# Supplementary Note: Stepwise Changes to a Nanobody Against a Putative T6SS Immunity Lipoprotein from *Serratia*

The target was a putative type VI secretion system (T6SS) immunity protein from *Serratia*, a periplasmic lipoprotein; the sequence used may be one domain of it. Immunity proteins of this kind protect a bacterium from toxins delivered by its own secretion system or by those of its kin. The binder was a nanobody, a single antibody domain that binds mainly through three loops, CDR1 to CDR3. Nothing here was measured in a laboratory: the structures were predicted, and each effect was judged from a structure prediction model's own score for the interface.

Target sequence: MKRIFPLAFPFLLAGCPSIGDRIPVDYPATANLRGGKVCITVQPQGDEKLAGISIYRLDEAQSRTFKFFDPLRDVAPNQCVPDEGYVFTPGQQYHFSVKLVSQKKEQAGEFPSAREFVAEFAVQQEGNQLRLEALRTPR

Starting nanobody sequence: DVQLQASGGGSVQAGGSLRLSCVASQNISSFFFMGWYRQVPGSQRERVALIMDDQTDYAGSVEGRFTISRDNAKNSIYLQMNNLKPEDSAVYYCRALSYSTYWGQGTQVTVSS

Backbone model:
């Protein structure tokens, strides 16, 4: 049997990051083509509903388009998030943000009670068809 | 924990003006949006105005009379209320949305005929 009573053992635990030290991060949204149009999908949990969206070109980040949904709107995992007629231009890159809110978590005082989903993607012209390419991996 | 402190309520005659302020305890650029809601006793809170960056949204009943603005340096949003009507009387609440919803305490606005 060795002298394995590591004398600095407690000090290491005191310095370790904890889950409570993390800043909430966004969640991945998926950018797809559906009927030749950009379709963003997200993964709602529980009673989460759509509260808002924000869309901008990566080269025009100061010029955002957004929509608030009041009353909150239903959203499903395989349903395109409404983009309110936003026009995506081939050759451009976009940031599409989706905010979901859980009223149950909000009423219970839980943190977090809202989540943000993000897709960053390029829209490319390939022959007669569009193609999307993800620019950002899920976190 | 985020704190929102609303102020600027009061009593005015119809046609008058008031300016509400809401100060946040953290950098407001981190919120998805902020805004103002109002409530009369016995009714649900209703949206008055929302702001994200330089984009705004107004309830139809206040559009053209109310203006929401933000000052990131002061961590504040404002509601300039002009041409006030008796039906604008309510408790006004500041709201912020990020990873949770935060509400300020109410500030009473009373508009007399």
């Amino acid at each position: 049997m060795k002298r394995i009573f590591p004398l600095a053992f407690p000090f290491l635990l005191a310095g370790c990051p904890s889950i409570g030290d993390r800043i909430p991060v966004d969640y991945p949204a998926t950018a797809n083509l559906r009927g030749g149009k950009v379709c963003i999908t997200v993964q709602p949990q529980g009673d989460e509903k759509l509260a808002g969206i924000s869309i901008y070109r990566l080269d025009e980040a100061q010029s955002r388009t957004f929509k608030f949904f009041d009353p909150l709107r239903d959203v499903a995992p395989n349903q395109c998030v409404p983009d309110e007629g936003y026009v995506f231009t081939p050759g451009q890159q976009y940031h599409f943000s989706v905010k979901l809110v859980s009223q149950k978590k909000e009423q219970a005082g839980e943190f977090p009670s809202a989540r943000e989903f993000v897709a960053e993607f390029a829209v490319q012209q390939e022959g007669n068809q569009l193609r999307l390419e993800a620019l950002r991996t899920p976190r | 924990d985020v704190q929102l402190q609303a102020s600027g309520g009061g009593s005015v005659q119809a046609g008058g003006s008031l300016r509400l302020s809401c100060v946040a305890s953290q950098n407001i650029s981190s919120f998805f949006f902020m805004g103002w809601y109002r409530q009369v006793p016995g009714s649900q809170r209703e949206r008055v105005a929302l702001i994200m960056d330089d984009q705004t949204d107004y309830a139809g009943s206040v559009e053209g009379r109310f203006t929401i603005s933000r000052d990131n340096a002061k961590n504040s949003i404002y509601l300039q209320m002009n041409n006030l009507k008796p039906e604008d009387s309510a408790v006004y609440y500041c709201r912020a949305l990020s990873y949770s919803t935060y509400w300020g305490q109410g500030t009473q606005v009373t508009v007399s005929s």

Residues are numbered sequentially along each chain as shown, not by an antibody numbering scheme.

The modelled site on the target was a strand surface bordered by loops. Its strands presented greasy residues (Ala51, Ile53, Phe66, Phe68, Val101, Ala114) alongside the charged Lys99 and Glu116. Around them lay Arg64, Asp70 and Glu106, and the loop segments near Ile23 and Phe111.

In the starting model, Phe32 of the binder's CDR1 lay against target Gly52, Ile53 and Lys99, while Phe33 met Phe68. From CDR2, Leu50, Met52 and Asp57 also contacted Phe68. CDR3 placed Leu97 on Lys99 and Val101, paired its backbone with the target strand at Ser113 and Ala114, and set Thr101 beside Glu106. Each step below altered one or two binder residues in the best design so far, called the parent.

## Step 1: Gln55 to Pro

Gln55 sits in CDR2. In the parent, its side chain hydrogen-bonded to the backbone of target Arg64 and rested against Phe66. The change to proline ranked worse, and the parent was kept. Pro55 could not be placed reliably in the model, so its contacts are uncertain. A likely reason is that proline's rigid ring restricted the loop, besides removing the polar end of glutamine.

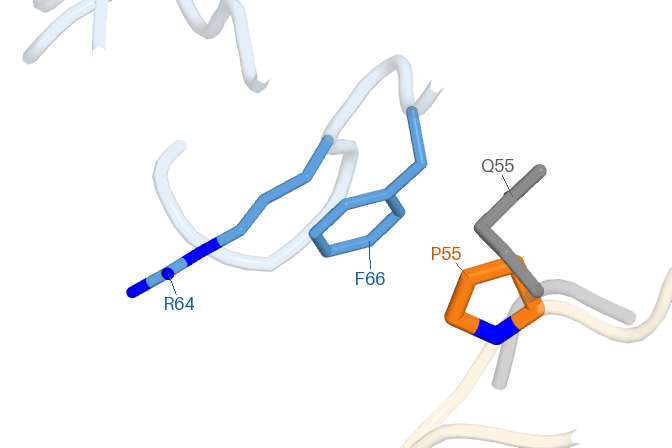
Gln55 to Pro in the binder, with the old side chain in gray, the new one in orange, and target residues Arg64 and Phe66 in blue. Throughout, dashed lines are the polar contacts of just the one model drawn; the description keeps to bonds found in a majority of the models.

## Step 2: Tyr99 to Arg

Tyr99 lies in CDR3. Its ring touched target Pro24 and Phe111, and its backbone paired with the backbone of Ser113 and Ala114. With arginine here, the design was predicted to improve binding and became the new parent. The backbone pairing survived, and the longer side chain hydrogen-bonded to the backbone of Gly20 and Ile23 while still covering Phe111. The gain may reflect arginine's reach and positive charge, which suit a loop that offers polar backbone and also carries Asp21.

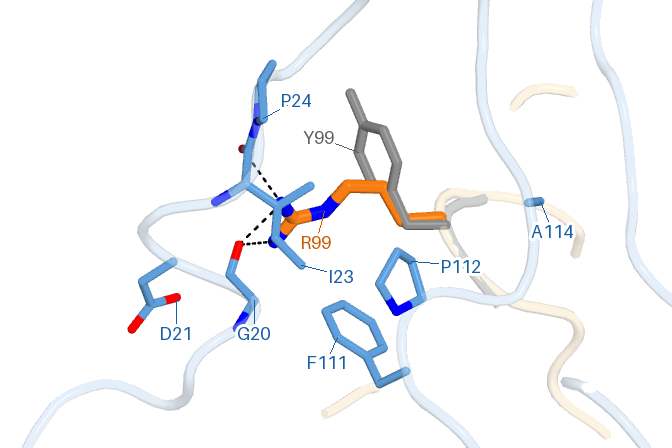
Tyr99 to Arg in the binder, with target residues Gly20, Asp21, Ile23, Pro24, Phe111, Pro112 and Ala114.

## Step 3: Gln55 to Thr and Ser98 to Gly

Two changes were made together, one in CDR2 and one in CDR3. In the parent, the Gln55 side chain hydrogen-bonded to the backbone of target Arg64 and Phe66 and lay on the Phe66 ring. Ser98 contributed a hydrogen bond from its own backbone to Lys99. The pair ranked far better than the parent and replaced it. Thr55 gave up the hydrogen bonds but touched both Phe66 and Phe68, and Gly98 kept the backbone bond to Lys99. The compact, partly greasy threonine may suit the two phenylalanines better, but the test does not show how the gain divides between the changes.

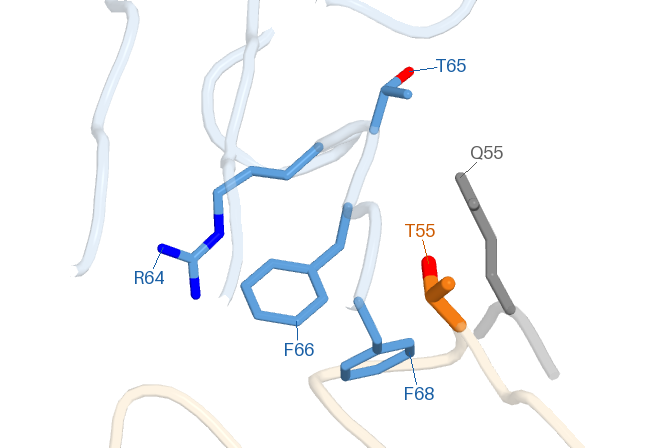
Gln55 to Thr in the binder, with target residues Arg64, Thr65, Phe66 and Phe68.

## Step 4: Phe33 to Asn

Phe33, in CDR1, laid its aromatic ring against target Phe68. Replacing it with asparagine ranked far worse, so the parent stood. Asn33 still touched Phe68, but a hydrogen bond between binder Tyr37 and target Asp70 disappeared. The small polar side chain probably made a poor substitute for an aromatic ring in this greasy patch.

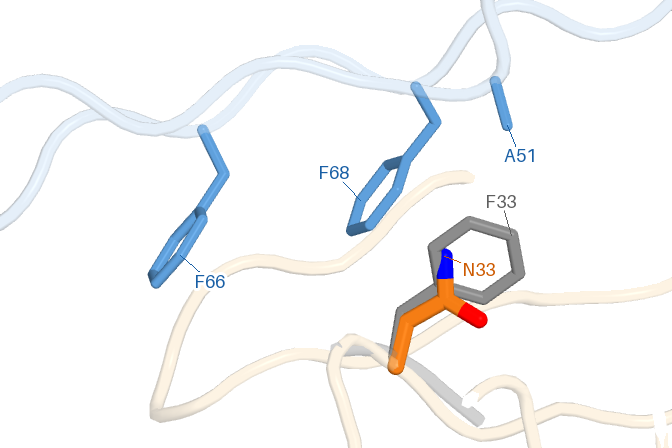
Phe33 to Asn in the binder, with target residues Ala51, Phe66 and Phe68.

## Step 5: Thr55 to Ser and Arg99 to Asp

This step combined a small trim in CDR2 with a reversal of charge in CDR3. Thr55 touched target Phe66 and Phe68. The Arg99 side chain hydrogen-bonded to the backbone of Gly20 and the residue lay against Asp21, Val25 and Phe111, while its own backbone bonded to Asp21, Ser113 and Ala114. Together the changes were predicted to impair binding, and the parent was retained. Ser55 reached only Phe66, and Asp99 kept Phe111 and the pairing with Ser113 and Ala114 but lost the rest. Tyr37 also lost its hydrogen bond to Asp70. Placing a negative charge near target Asp21 is a plausible cause, though the serine may have contributed.

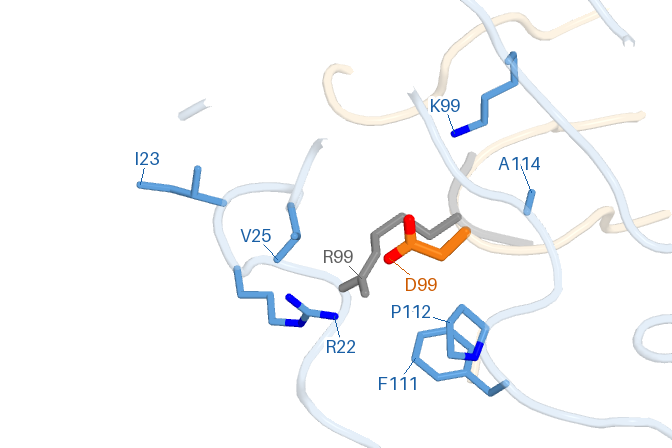
Arg99 to Asp in the binder, with target residues Arg22, Ile23, Val25, Lys99, Phe111, Pro112 and Ala114.

## Step 6: Thr55 to Ile

Thr55, in contact with target Phe66 and Phe68, was changed to the larger and wholly greasy isoleucine. The result ranked about level with the parent, which was not replaced. Ile55 touched Phe66 but no longer Phe68, and a salt bridge between binder Asp53 and target Arg64 was lost. Extra greasy surface may simply have offset those losses.

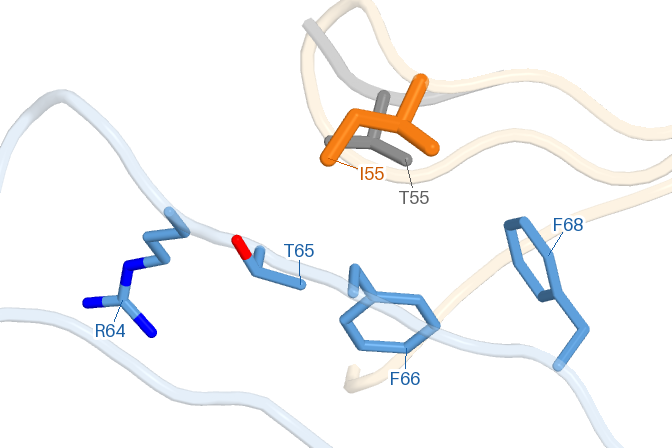
Thr55 to Ile in the binder, with target residues Arg64, Thr65, Phe66 and Phe68.

## Step 7: Met52 to Ala

Met52, in CDR2, spread its long, flexible side chain over target Phe66 and Phe68. The alanine version was predicted to improve binding and was carried forward as the parent. Ala52 still met both phenylalanines, and nearby Phe33 gained a contact with Ala51. The smaller side chain may have eased crowding and let its neighbors settle closer to the target.

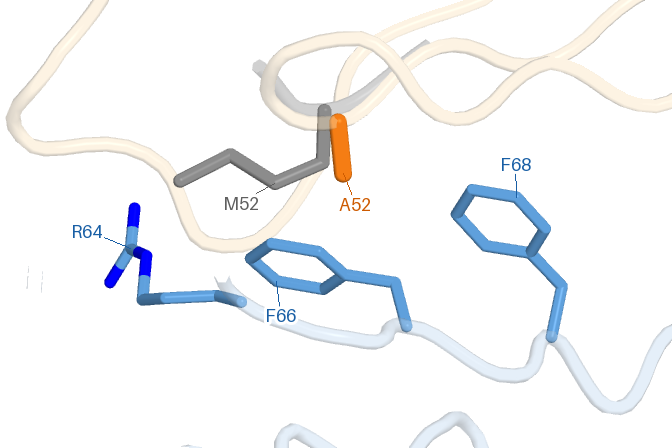
Met52 to Ala in the binder, with target residues Arg64, Phe66 and Phe68.

## Step 8: Thr101 to Ile

Thr101, near the end of CDR3, hydrogen-bonded to target Glu106 and lay against it. The change to isoleucine left the predicted ranking about where it was, and the parent remained. Ile101 exchanged the hydrogen bond for greasy contact with target Val101 while still touching Glu106. Elsewhere, the Phe33 contact with Ala51 and a salt bridge from binder Arg95 to target Asp70 were lost. Since the position borders both a charged and a greasy residue, either kind of side chain may find a partner there.

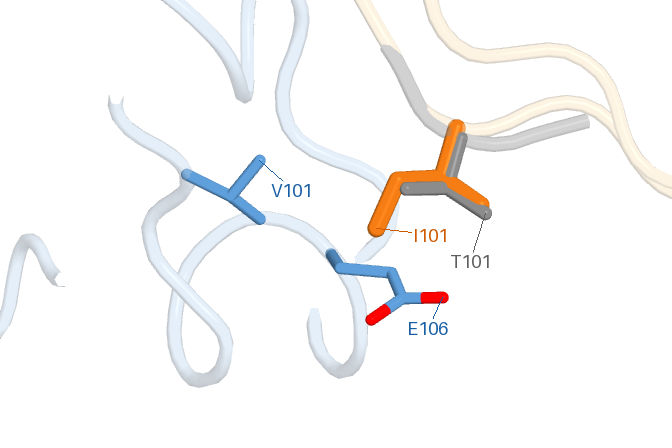
Thr101 to Ile in the binder, with target residues Val101 and Glu106.

## Step 9: Asp53 to Glu and Leu97 to Phe

Here a CDR2 acid was lengthened and a CDR3 leucine became aromatic. Asp53 rested against target Phe66, and Leu97 covered Lys99 and Val101. The combination ranked worse, leaving the parent in place. Glu53 did form a salt bridge with Arg64, and Phe97 touched Ala51 and Val101 but not Lys99. Binder Arg95 switched its salt bridge from Asp70 to Glu106, and Thr101 moved from Glu106 to Val101. The bulk of Phe97 may have disturbed this part of CDR3, but the two changes were not separated.

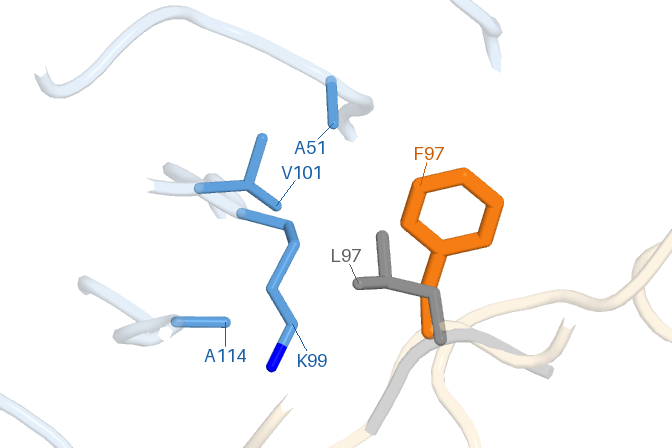
Leu97 to Phe in the binder, with target residues Ala51, Lys99, Val101 and Ala114.

## Step 10: Leu50 to Thr and Leu97 to Asn

Both changes replaced a leucine with a smaller, more polar residue. Leu50, in CDR2, lay on target Phe68, and Leu97 on Lys99 and Val101. The pair was predicted to impair binding severely, and the parent was kept. Neither new side chain had a dependable position in the model, so no contacts can be assigned to them. Loss of greasy contact at two places would explain the drop, but the share due to each is unknown.

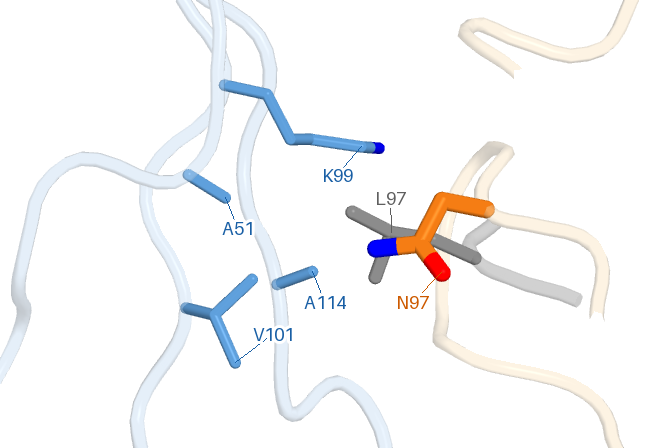
Leu97 to Asn in the binder, with target residues Ala51, Lys99, Val101 and Ala114.

## Step 11: Leu97 to Asp

Leu97 was changed again, this time alone, from its place on target Lys99 and Val101 to a negatively charged aspartate. This version ranked worse than the parent, which was retained. Asp97 kept only a marginal contact with Val101 and formed no salt bridge with Lys99, and Thr101 lost its hydrogen bond to Glu106. A charged group is probably a poor fit beside the greasy Val101.

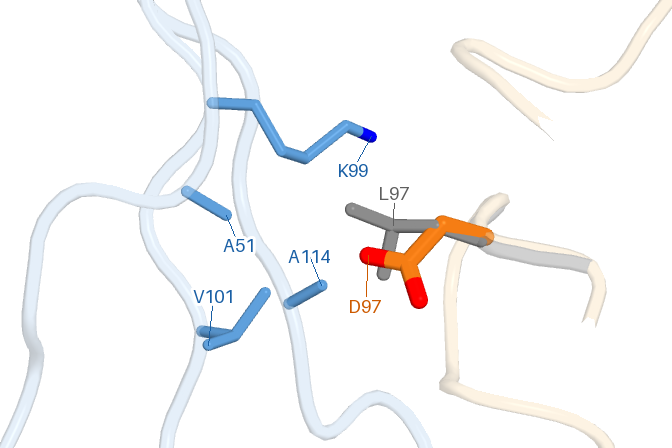
Leu97 to Asp in the binder, with target residues Ala51, Lys99, Val101 and Ala114.

## Step 12: Ser100 to Ala

Ser100, in CDR3, hydrogen-bonded to target Ser113. Changing it to alanine, which has no hydroxyl group, was predicted to make little difference, and the parent did not change. Ala100 touched Phe111 instead. Binder Arg99 gained a hydrogen bond to the backbone of Gly20, while Tyr37 and Arg95 lost contacts with Asp70. The new greasy contact may have made up for the missing polar one.

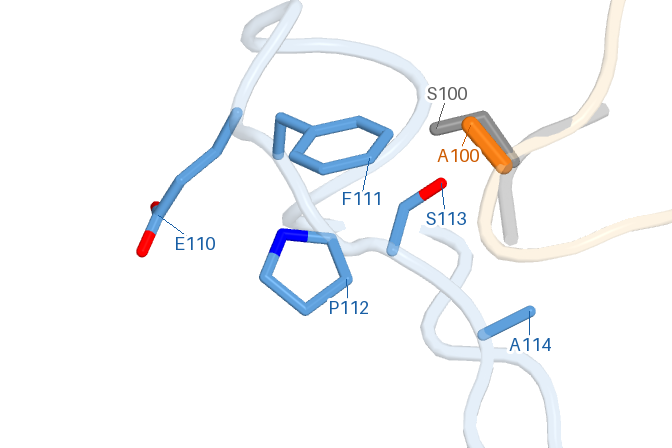
Ser100 to Ala in the binder, with target residues Glu110, Phe111, Pro112, Ser113 and Ala114.

## Step 13: Arg99 to Lys

In the current parent, Arg99 touched target Ile23 and Phe111, with its backbone paired to Ser113 and Ala114. Lysine at this position ranked about the same, so the parent stayed. Lys99 kept Phe111 and the backbone pairing but not Ile23. Both side chains are long and positively charged, which probably explains the similar result.

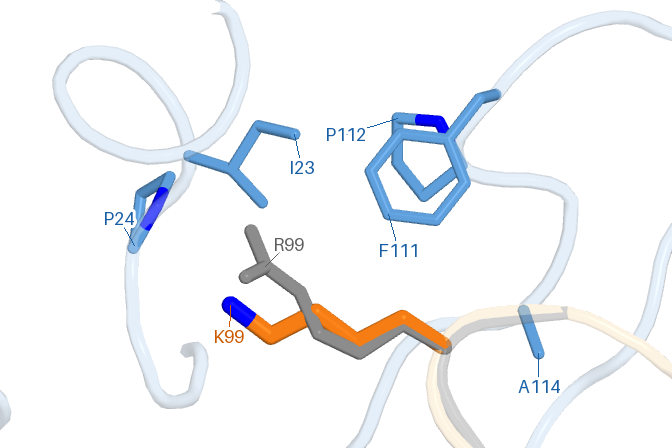
Arg99 to Lys in the binder, with target residues Ile23, Pro24, Phe111, Pro112 and Ala114.

## Step 14: Ile51 to Met

Ile51, in CDR2, only grazed target Phe68. Its change to methionine had no appreciable predicted effect, and the parent was kept. Met51 made the same slight contact, although Phe33 lost its touch on Ala51. A residue at the margin of the interface, exchanged for another greasy one, would be expected to matter little.

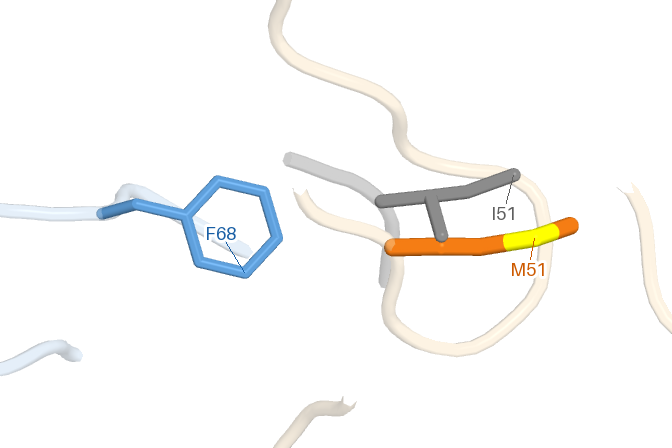
Ile51 to Met in the binder, with target residue Phe68.

## Step 15: Phe32 to Leu and Leu50 to Met

This step altered one greasy residue in CDR1 and one in CDR2. In the parent, Phe32 touched target Gly52, Ile53, Ser54, Lys99 and Glu116, and Leu50 lay on Phe68. The double change ranked far worse, and the parent was not replaced. Leu32 reached only Phe66 and Lys99, while Met50 kept Phe68. Contacts from Phe33 to Ala51, Tyr37 to Asp70 and Thr55 to Phe68 also vanished. The smaller Leu32 may have left much of the strand surface uncovered, though a part played by Met50 cannot be excluded.

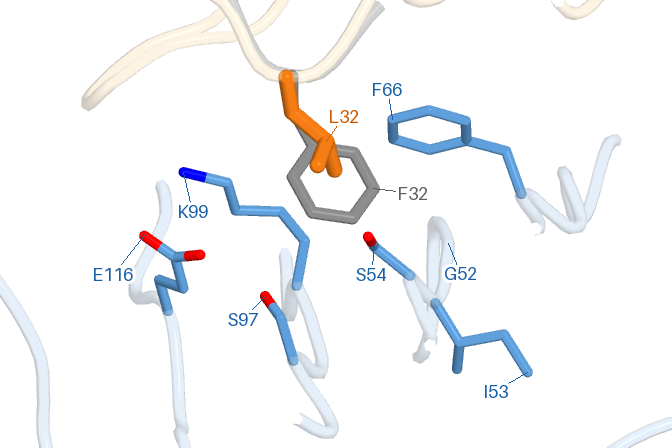
Phe32 to Leu in the binder, with target residues Gly52, Ile53, Ser54, Phe66, Ser97, Lys99 and Glu116.

## Step 16: Phe32 to Ile and Ser100 to Gly

Phe32, with its broad contact from target Gly52 to Glu116, became isoleucine, and Ser100, bonded to Ser113, became glycine. Binding was predicted to be greatly impaired, so the parent held. Ile32 retained only Lys99, and Gly100 made faint contact with Asp21, Phe111 and Ser113. New salt bridges from Arg47 to Asp70 and from Arg95 to Glu106 did not rescue the design. Loss of the aromatic ring is a reasonable suspect, but the flexible glycine may also have contributed.

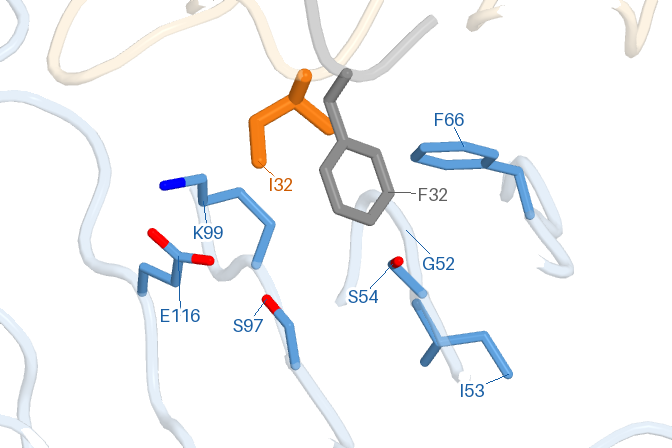
Phe32 to Ile in the binder, with target residues Gly52, Ile53, Ser54, Phe66, Ser97, Lys99 and Glu116.

## The final design

The best design was the parent that emerged from step 7. It differed from the start by Met52 to Ala, Gln55 to Thr, Ser98 to Gly and Tyr99 to Arg, and it ranked far better than the starting nanobody.

Final nanobody sequence: DVQLQASGGGSVQAGGSLRLSCVASQNISSFFFMGWYRQVPGSQRERVALIADDTTDYAGSVEGRFTISRDNAKNSIYLQMNNLKPEDSAVYYCRALGRSTYWGQGTQVTVSS

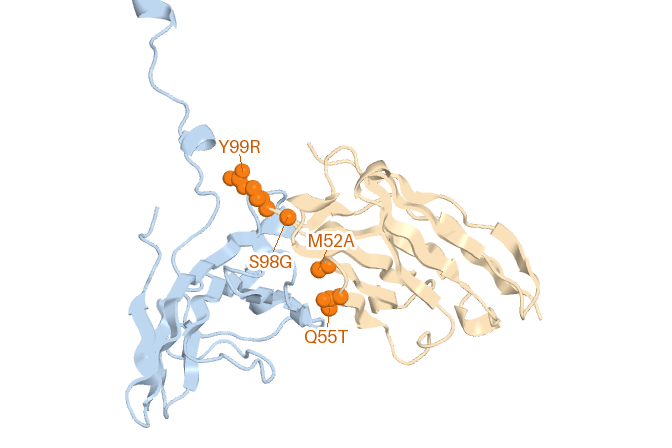
The whole final complex, with the target in pale blue, the binder in pale orange, and the side chains that differ from the start as orange spheres.

## What this target wants from a binder

The predictions favor a greasy, well-fitted core over the target's strands. At binder position 33, an aromatic ring facing Phe68 was strongly preferred to asparagine. Phenylalanine also appears important at position 32, where it spans Gly52 to Glu116, although leucine and isoleucine were tried only alongside other changes. Leucine is favored at position 97, over Lys99 and Val101: aspartate alone ranked worse, and asparagine and phenylalanine fell in pairs. Leu50 is best kept on similar, less certain grounds.

Against Phe66 and Phe68, small side chains can serve well. Alanine was preferred to methionine at position 52. Threonine and isoleucine ranked alike at position 55, while proline is best avoided there. Glycine at position 98 arrived with Thr55 in a large gain, so its own value is unknown.

At position 99, facing the loops around Asp21 and Phe111, the predictions favor a long, positively charged side chain, either arginine or lysine; aspartate fared worse, though in a pair. Positions 51, 100 and 101 tolerated the single changes tried, but glycine at 100 remains doubtful. In general, the predictions advise against putting polar or negatively charged groups into the greasy core, or negative charge beside Asp21.